Designing an antibody Fv against a bacterial thioredoxin

The target is a thioredoxin from an unclassified Candidatus Fermentibacteria organism, possibly one domain of a longer protein. Thioredoxins reduce disulfides through an exposed Trp-Cys-Gly-Pro-Cys motif.

Target sequence: MALRKISGKELPAVTAVTDRFSLVDFSATWCGPCKMLHPVLEQVSGEMPDWDFYEIDIDQNQSEAAQYGIRGVPTLIVFKGGKEIDRLVGFRDKPSLLTQLQAIAFSAP

Starting Fv: VH: QVQLQESGPGLVKPSETLSLTCTVSGYFIDEDNYWNWIRQPFGKGLEWMGYINYKGITNFNPSLKNRVTISRDTSKNQFSLKLSSVTAADTAVYYCARLDPDTGLAYWGQGTTVTVSS VL: DIQMTQSPSSLSASVGDRVTITCRASQDVYNSLNWYQQKPGKAPKLLIYYTNKLQSGVPSRFSGSGSGTDYTFTISSLQPEDIATYFCQQTFWYHPTFGGGTKLEIK

Predicted structure:
């Protein structure tokens, strides 16, 4: 599984899947912590093959970023069935991200 | 090796448009990076005004949103600031700066003072 | 906007002293916090980024720490050339904001 770059217009369609979790990384190329997070997401995506992983550039998708309340980067939003399940704000390393995503999946309705 | 230099009028009348240009050497503004305007009003701290990036995408400080425009001329390797409807509160030192995506605002011009006065 | 409040607004210290400046954000900035030095008549110079990382060429007597809303900048042994105003800057939230500055003088 690979981290897939998408446009904000693609987001509703790719996150509507009811039987899988999707993680969307709201990111920017000016953002140092976002650059640190990218290889972490690549590794996590390989270890969580039953999840889908996406990246959206907020500068190229400003209206969609505002629609989802993105005011700082990086911000990760977890979706299932087209609904936001949770969000994680700021950088975290691979062990922390894996633990947090697993907890979100365990606690989801 | 990257150098930035601000230029433009030092005196602007109230209600007119402040216009400044940053000339960049040692780097092409359309190759990469984010090209910023920051100002420092006298007796106050620094205020980020906005940027234009290597693709021409702009972003502006919401507190200035209806008054600020940032543009570029890639043939001259310059980017420019326009601030409309100025008042005495816009009197400041104006800096152009390059954002290094890994660290921050590492490359600054020397700054230019703009006074808004009748 | 995210307000950055620096303390103190000014301070005096002797050569060799340990100097500490604090910066408080109105909301969590997730360690995306930089420190700048500005000497009179000059542009700011980046010293520290992402809370505690030194910019290339910056002496090791400068350091940063903190998390959440509370951040600290330290000069371990003050030198005469460190006379300047120091600013913090948050870079997490969509538009960056700066602290009001701390003017440092030598006794």
């Amino acid at each position: 599984m690979a981290l897939r770059k998408i446009s904000g217009k693609e987001l509703p369609a790719v996150t509507a899947v009811t039987d899988r979790f999707s993680l969307v990384d709201f990111s920017a190329t000016w953002c140092g912590p976002c650059k640190m997070l990218h290889p972490v997401l690549e590794q996590v995506s390989g270890e969580m093959p039953d999840w889908d992983f996406y990246e959206i550039d907020i500068d190229q998708n400003q209206s969609e970023a505002a629609q989802y309340g993105i005011r700082g980067v990086p911000t990760l939003i977890v979706f299932k069935g087209g609904k936001e399940i949770d969000r994680l704000v700021g950088f975290r390393d691979k062990p922390s991200l894996l633990t947090q995503l697993q907890a979100i999946a365990f606690s989801a309705p | 090796q990257v150098q930035l230099q601000e230029s433009g009028p030092g005196l602007v009348k109230p209600s007119e448009t402040l216009s400044l240009t940053c000339t960049v050497s040692g780097y092409f503004i359309d190759e990469d990076n984010y090209w910023n305007w920051i100002r420092q009003p006298f007796g106050k701290g620094l205020e980020w005004m906005g940027y234009i990036n290597y693709k021409g995408i702009t972003n502006f400080n919401p507190s200035l949103k209806n008054r600020v425009t940032i543009s570029r001329d890639t043939s001259k390797n310059q980017f420019s600031l326009k601030l409309s409807s100025v008042t005495a509160a816009d009197t400041a030192v104006y800096y152009c700066a390059r954002l290094d995506p890994d660290t921050g605002l590492a490359y600054w011009g020397q700054g230019t003072t703009v006074t808004v006065s009748s | 906007d995210i307000q950055m409040t620096q303390s103190p607004s000014s301070l005096s210290a002797s050569v060799g002293d340990r100097v500490t400046i604090t910066c408080r954000a109105s909301q969590d900035v997730y360690n995306s916090l930089n420190w700048y030095q500005q000497k009179p008549g000059k542009a700011p110079k980046l010293l520290i980024y992402y809370t505690n990382k030194l910019q290339s060429g910056v002496p090791s007597r400068f350091s940063g720490s903190g998390s959440g809303t509370d951040y600290t900048f330290t000069i371990s042994s003050l030198q005469p050339e460190d006379i300047a105003t120091y600013f913090c800057q948050q870079t997490f939230w969509y538009h960056p904001t700066f602290g009001g500055g701390t003017k440092l003088e030598i006794k």

The site covers that motif and its flanks, from Thr29 to Met36, along with the stretches Ile58 to Gln62, Ile70 to Thr75 and Val89 to Phe91. Antibody residues are labelled heavy or light, and unlabelled residues belong to the target. Numbering runs sequentially along each chain and follows no antibody scheme. Nothing here is measured; every structure and outcome is a prediction.

Each trial mutates the working design, meaning the best one so far, which at first is the starting Fv.

Trial 1 tests light Tyr50→Glu in CDR-L2, where the tyrosine lies against Pro33 and Met36. The result is predicted to be a far looser binder than the working design. It cannot be placed reliably on the target, so its contacts are unknown. A carboxylate is probably a poor substitute for a ring against these nonpolar side chains.

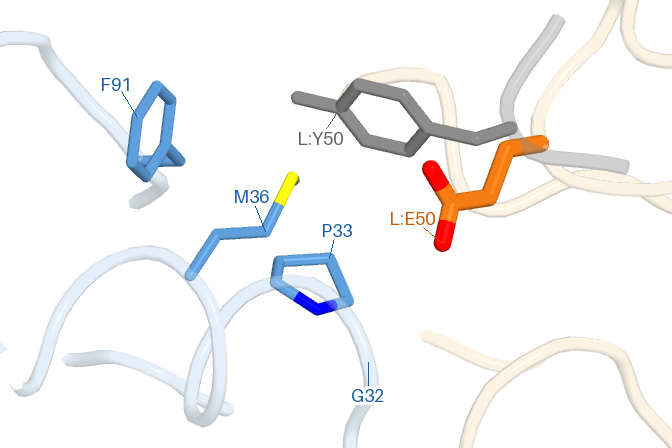
Light Tyr50→Glu near Pro33, Met36 and Phe91, with the old side chain gray, the new one orange and target residues blue. Dashes in these pictures mark polar contacts in a single prediction; the text goes by what most predictions agree on, which may be fewer bonds.

Trial 2 is heavy Tyr34→Lys + heavy Asp102→Trp. The CDR-H1 tyrosine hydrogen bonds to Thr29 and Asp59 and rests on Trp30, while the CDR-H3 aspartate forms a salt bridge with Lys35. This variant gives a large loss in predicted affinity, and no dependable binding geometry emerges. Removing the charge partner of Lys35 or putting a charge beside Trp30 could each be responsible.

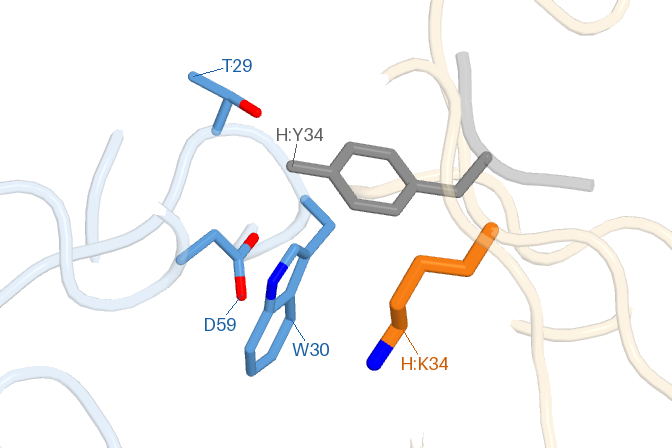
Heavy Tyr34→Lys with Thr29, Trp30 and Asp59.

Trial 3 makes heavy Tyr51→Leu + heavy Thr58→Asn in CDR-H2. The tyrosine hydrogen bonds to Trp30 and Asp59, and the threonine's backbone bonds to Gln62. As modelled, the binder badly underperforms the working design, and its placement is uncertain. Leucine cannot supply the tyrosine's side-chain hydrogen bonds, a plausible cause, although the asparagine may contribute.

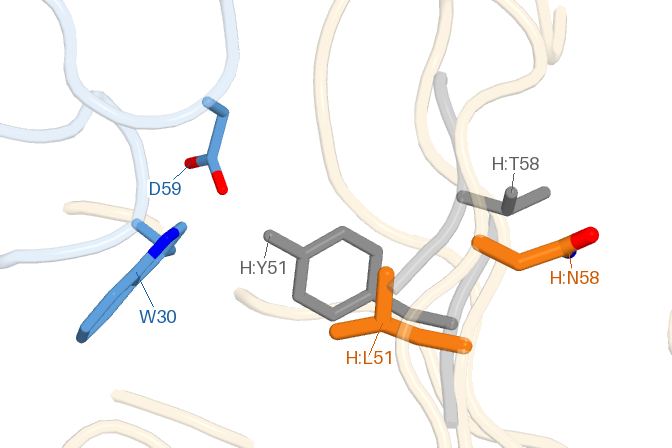
Heavy Tyr51→Leu + heavy Thr58→Asn with Trp30 and Asp59.

Trial 4 stays in that loop with heavy Lys55→Arg + heavy Thr58→Ser. The lysine only grazes Gln60, and the threonine has its backbone bond to Gln62. The prediction is a regression from the working design. Both swaps are conservative, and with no trustworthy model of the complex, contacts cannot explain the loss.

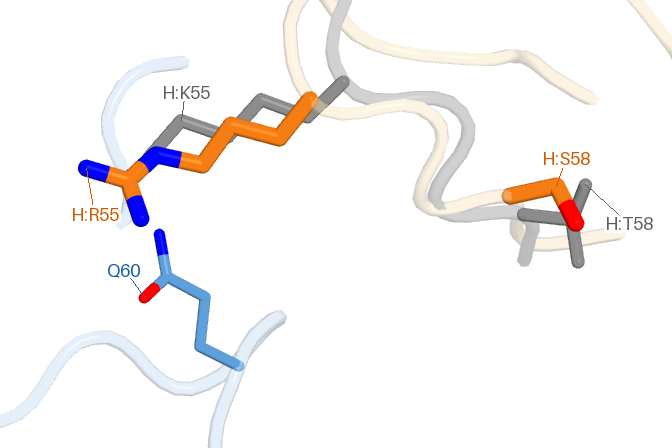
Heavy Lys55→Arg + heavy Thr58→Ser with Gln60.

Trial 5 combines heavy Leu99→Ile + light Trp93→Tyr. The CDR-H3 leucine sits against Trp30, and the CDR-L3 tryptophan against Arg71. After these mutations the binder is expected to show a large gain in affinity, and it becomes the working design. Light Tyr93 still lies on Arg71, heavy Ile99 only brushes Trp30, and heavy Pro101 loses its packing on Trp30. These contacts do not account for the gain. The smaller ring may fit Arg71 better, but this trial cannot separate the mutations.

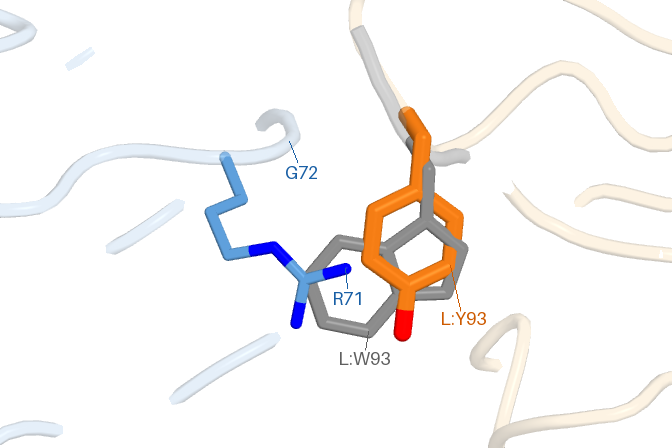
Light Trp93→Tyr with Arg71 and Gly72.

Trial 6 is light Tyr94→Pro. This CDR-L3 tyrosine touches Trp30 and Ile58, hydrogen bonds to Asp59 and Gln62, and shares a main-chain hydrogen bond with Arg71. What the mutation does to predicted binding is reduce it sharply. Proline keeps only the Trp30 contact, and heavy Tyr51 loses its bond to Trp30 amid other heavy-chain shifts. Proline has no amide hydrogen and restricts the backbone, so it probably disrupts the loop's pairing with Arg71.

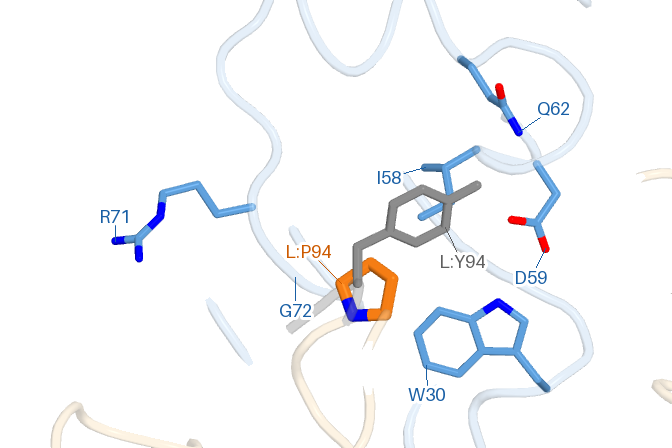
Light Tyr94→Pro with Trp30, Ile58, Asp59, Gln62 and Arg71.

Trial 7 tests heavy Tyr34→His + light Tyr30→Lys. The heavy tyrosine engages Thr29, Trp30 and Asp59, and the light one, in CDR-L1, covers Val89 and Gly90. The resulting Fv is computed to bind far more loosely than the working design, with no reliable placement. Lysine may cover that nonpolar patch poorly, or histidine may be too polar beside Trp30.

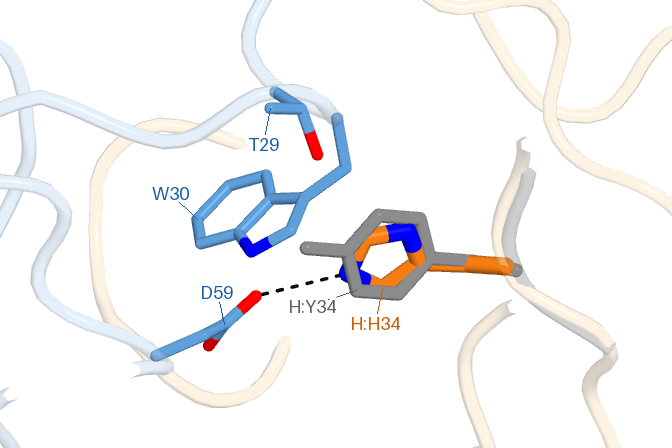
Heavy Tyr34→His with Thr29, Trp30 and Asp59.

Trial 8 adds a hydroxyl through light Phe92→Tyr. The CDR-L3 phenylalanine nestles against Gly72, Val73 and Val89, with a main-chain bond to Val73. The variant gives a loss in predicted affinity. Yet the tyrosine keeps those contacts, touches Pro74, and adds hydrogen bonds to Thr75 and the backbones of Gly72 and Pro74. Stripping water from the hydroxyl may cost more than these bonds return.

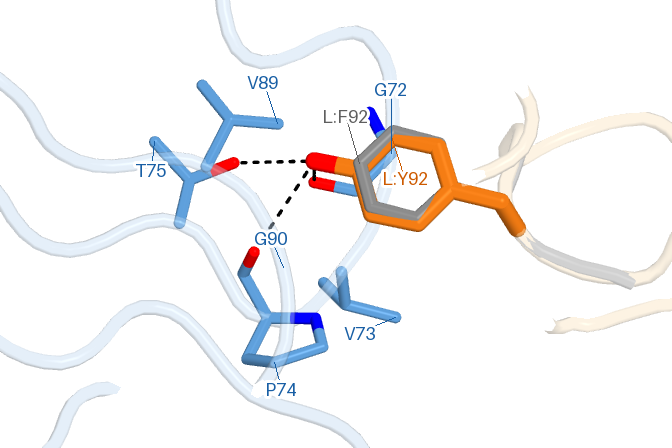
Light Phe92→Tyr with Gly72, Val73, Pro74, Thr75 and Val89.

Trial 9 is heavy Asp102→Tyr + light Ser32→Gly. The aspartate pairs with Lys35, and the CDR-L1 serine just reaches Pro33. In the prediction, this binder underperforms the working design. The tyrosine leans on Lys35 without a salt bridge, the glycine makes no lasting contact, and heavy Tyr51 loses its bond to Trp30. The missing charge pair is a likely cost, though glycine could also loosen its loop.

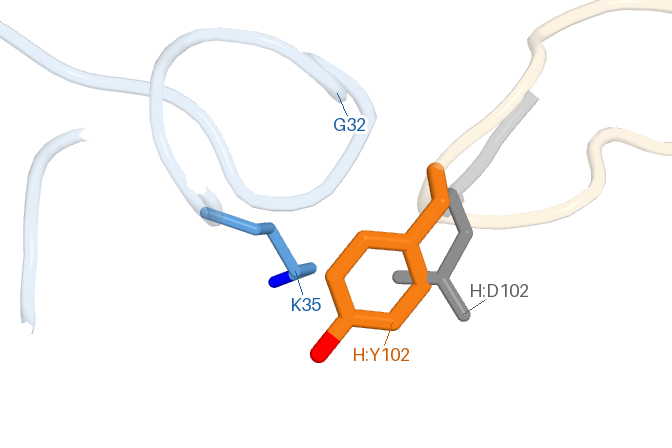
Heavy Asp102→Tyr with Gly32 and Lys35.

Trial 10 makes light Phe92→Tyr + light Tyr93→Trp, changing the ring on Gly72, Val73 and Val89 and the ring on Arg71. The computed outcome is a large regression from the working design. Light Tyr92 bonds to Thr75 and the Pro74 backbone but leaves Val89, while light Trp93 still meets Arg71. Elsewhere, light Tyr94 loses its bond to Gln62 and light Tyr50 picks up Phe91. The drop exceeds that for light Phe92→Tyr alone, suggesting that tyrosine suits light position 93 better than tryptophan does.

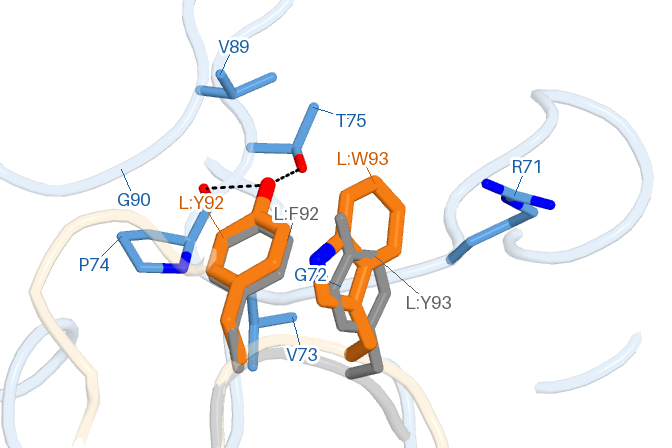
Light Phe92→Tyr + light Tyr93→Trp with Arg71 through Thr75, Val89 and Gly90.

Trial 11 is light Pro96→Phe, at a CDR-L3 position with no consistent target contact. After this mutation the binder is expected to gain affinity, and it becomes the working design. The phenylalanine reaches Trp30, probably burying more of the indole than the short proline could.

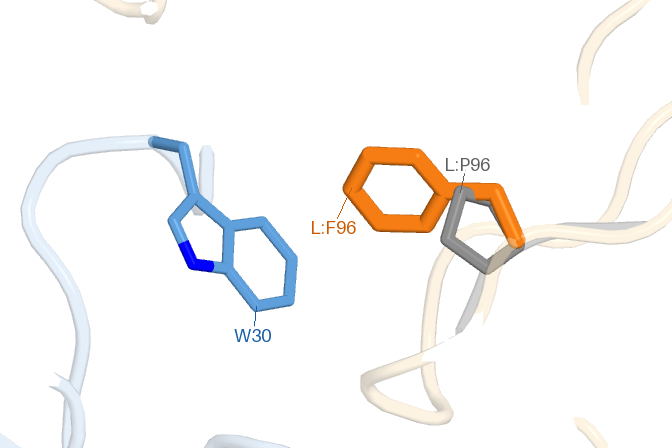
Light Pro96→Phe with Trp30.

Trial 12 combines heavy Tyr34→Val + light Tyr94→Leu. The heavy tyrosine bonds to Thr29 and Asp59 and touches Trp30. The light one now contacts Trp30, Ile58 and Arg71 and bonds to the backbones of Ile70 and Arg71. The effect on predicted binding is to improve it, and both mutations are carried forward. Valine keeps only the Trp30 contact. Leucine gives up the Ile70 bond but retains the packing and the Arg71 main-chain bond, and adds Gly72. The lost hydrogen bonds appear dispensable here, perhaps because smaller nonpolar side chains fit well around Trp30 alongside light Phe96.

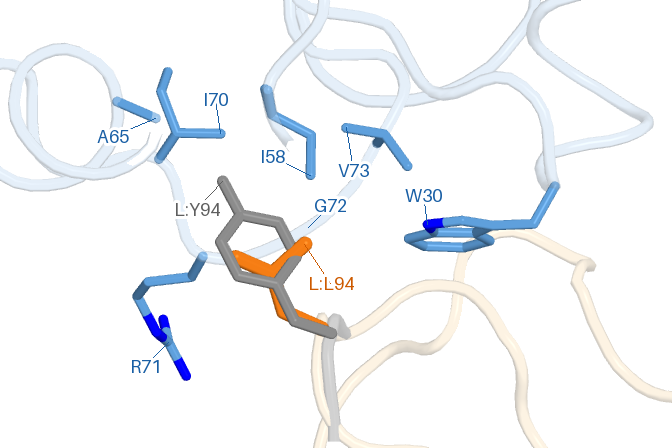
Light Tyr94→Leu with Trp30, Ile58, Ile70, Arg71 and Gly72.

Trial 13 tests heavy Ile99→Val + light Ser32→Asn. The isoleucine by now rests on Trp30, and the serine skims Pro33. The result is modelled as a looser binder than the working design. Valine still meets Trp30 and asparagine still skims Pro33, so the contacts offer no clear explanation. Valine may simply bury less surface.

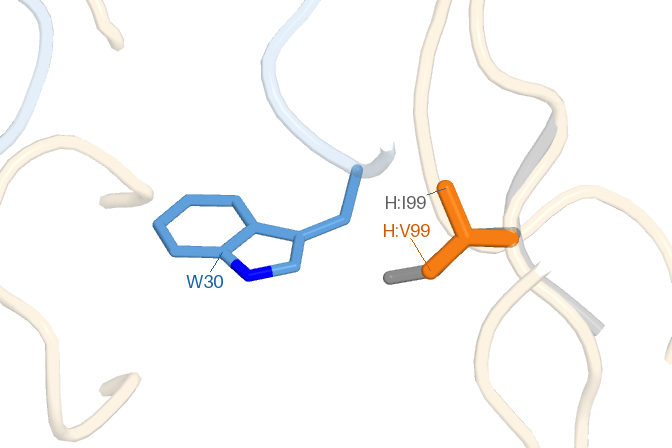
Heavy Ile99→Val with Trp30.

Trial 14 is heavy Ile57→Thr + heavy Pro101→Asn. The CDR-H2 isoleucine lies over Asp59 and Gln60, and the CDR-H3 proline lightly contacts Thr29, Cys31, Gly32 and Lys35. Predicted affinity comes out about level, so the working design stays. Threonine keeps Asp59 and hydrogen bonds to Gln60, while asparagine only grazes Lys35. Both positions seem to tolerate polar residues, unless opposite effects cancel.

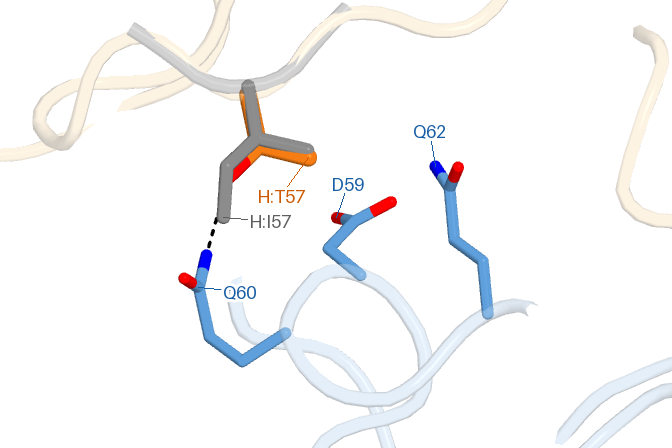
Heavy Ile57→Thr with Asp59, Gln60 and Gln62.

Trial 15 makes heavy Val34→Tyr + light Leu94→Arg. Both old residues touch Trp30, and the leucine also meets Ile58, Arg71 and Gly72. As computed, the binder underperforms the working design. The tyrosine regains its bonds to Thr29 and Asp59, but heavy Tyr51 stops packing against Asp59. Arginine keeps only Ile58 and the Arg71 main-chain bond. Lost cover on Trp30 and a positive charge near Arg71 are plausible costs, as is crowding by the restored tyrosine.

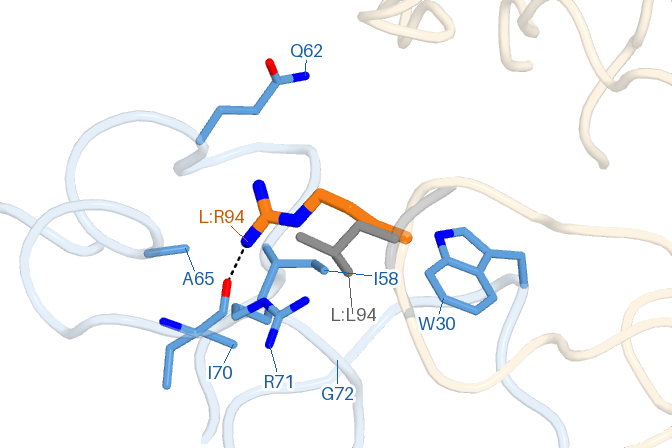
Light Leu94→Arg with Trp30, Ile58, Arg71 and Gly72.

Trial 16 is light Tyr50→Arg, replacing the ring on Pro33 and Met36. What this does to predicted binding, relative to the working design, is reduce it. Arginine reaches both residues, so no lost contact explains the drop. Since glutamate also fares poorly here, the patch probably prefers an uncharged ring to either charge.

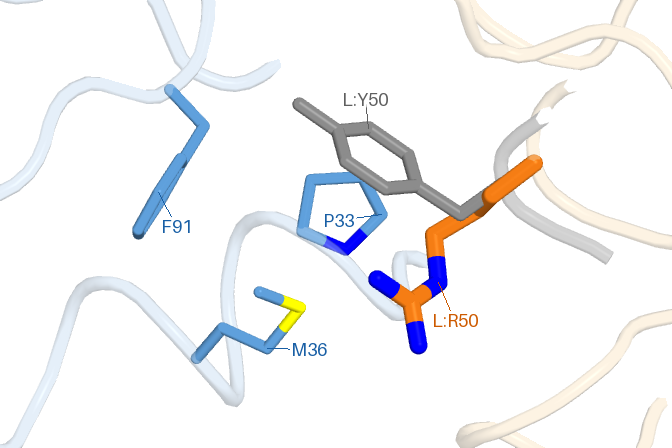
Light Tyr50→Arg with Pro33, Met36 and Phe91.

The best design overall comes from trial 12 and carries heavy Tyr34→Val + heavy Leu99→Ile + light Trp93→Tyr + light Tyr94→Leu + light Pro96→Phe. It is predicted to bind far better than the starting Fv, and its interface is modelled with confidence.

Final Fv: VH: QVQLQESGPGLVKPSETLSLTCTVSGYFIDEDNVWNWIRQPFGKGLEWMGYINYKGITNFNPSLKNRVTISRDTSKNQFSLKLSSVTAADTAVYYCARIDPDTGLAYWGQGTTVTVSS VL: DIQMTQSPSSLSASVGDRVTITCRASQDVYNSLNWYQQKPGKAPKLLIYYTNKLQSGVPSRFSGSGSGTDYTFTISSLQPEDIATYFCQQTFYLHFTFGGGTKLEIK

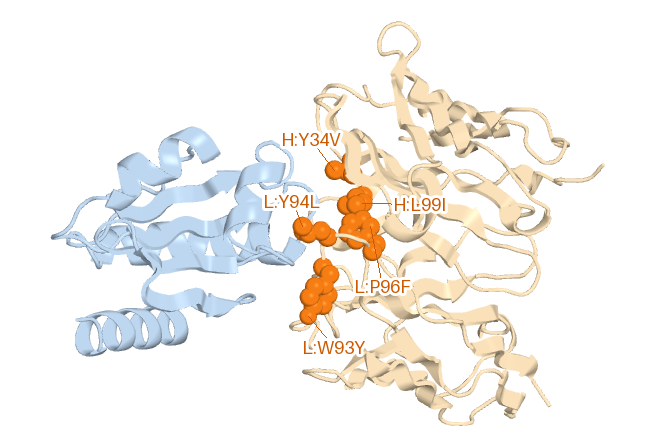
The whole final complex, with the target pale blue, the binder pale orange and side chains that differ from the start as orange spheres.

Against this target, the predictions favor a nonpolar collar around Trp30, built from heavy Val34, heavy Ile99, light Leu94 and light Phe96. They also favor a CDR-L3 whose backbone pairs with Val73 and Arg71 through light positions 92 and 94, with phenylalanine at light 92 and tyrosine at light 93. Aromatic rings cover the neighboring patches, light Tyr50 on Pro33 and Met36 and light Tyr30 on Val89 and Gly90. Heavy Tyr51, bonded to Trp30 and Asp59, and heavy Asp102, paired with Lys35, look worth keeping, although the evidence for them and for light Tyr30 comes from paired mutations.

The predictions disfavor either charge at light 50, a hydroxyl on the ring at light 92, and proline or possibly arginine at light 94. Heavy 57 and 101 appear more forgiving. Overall, they reward nonpolar fit around Trp30 and intact backbone pairing more than extra side-chain hydrogen bonds.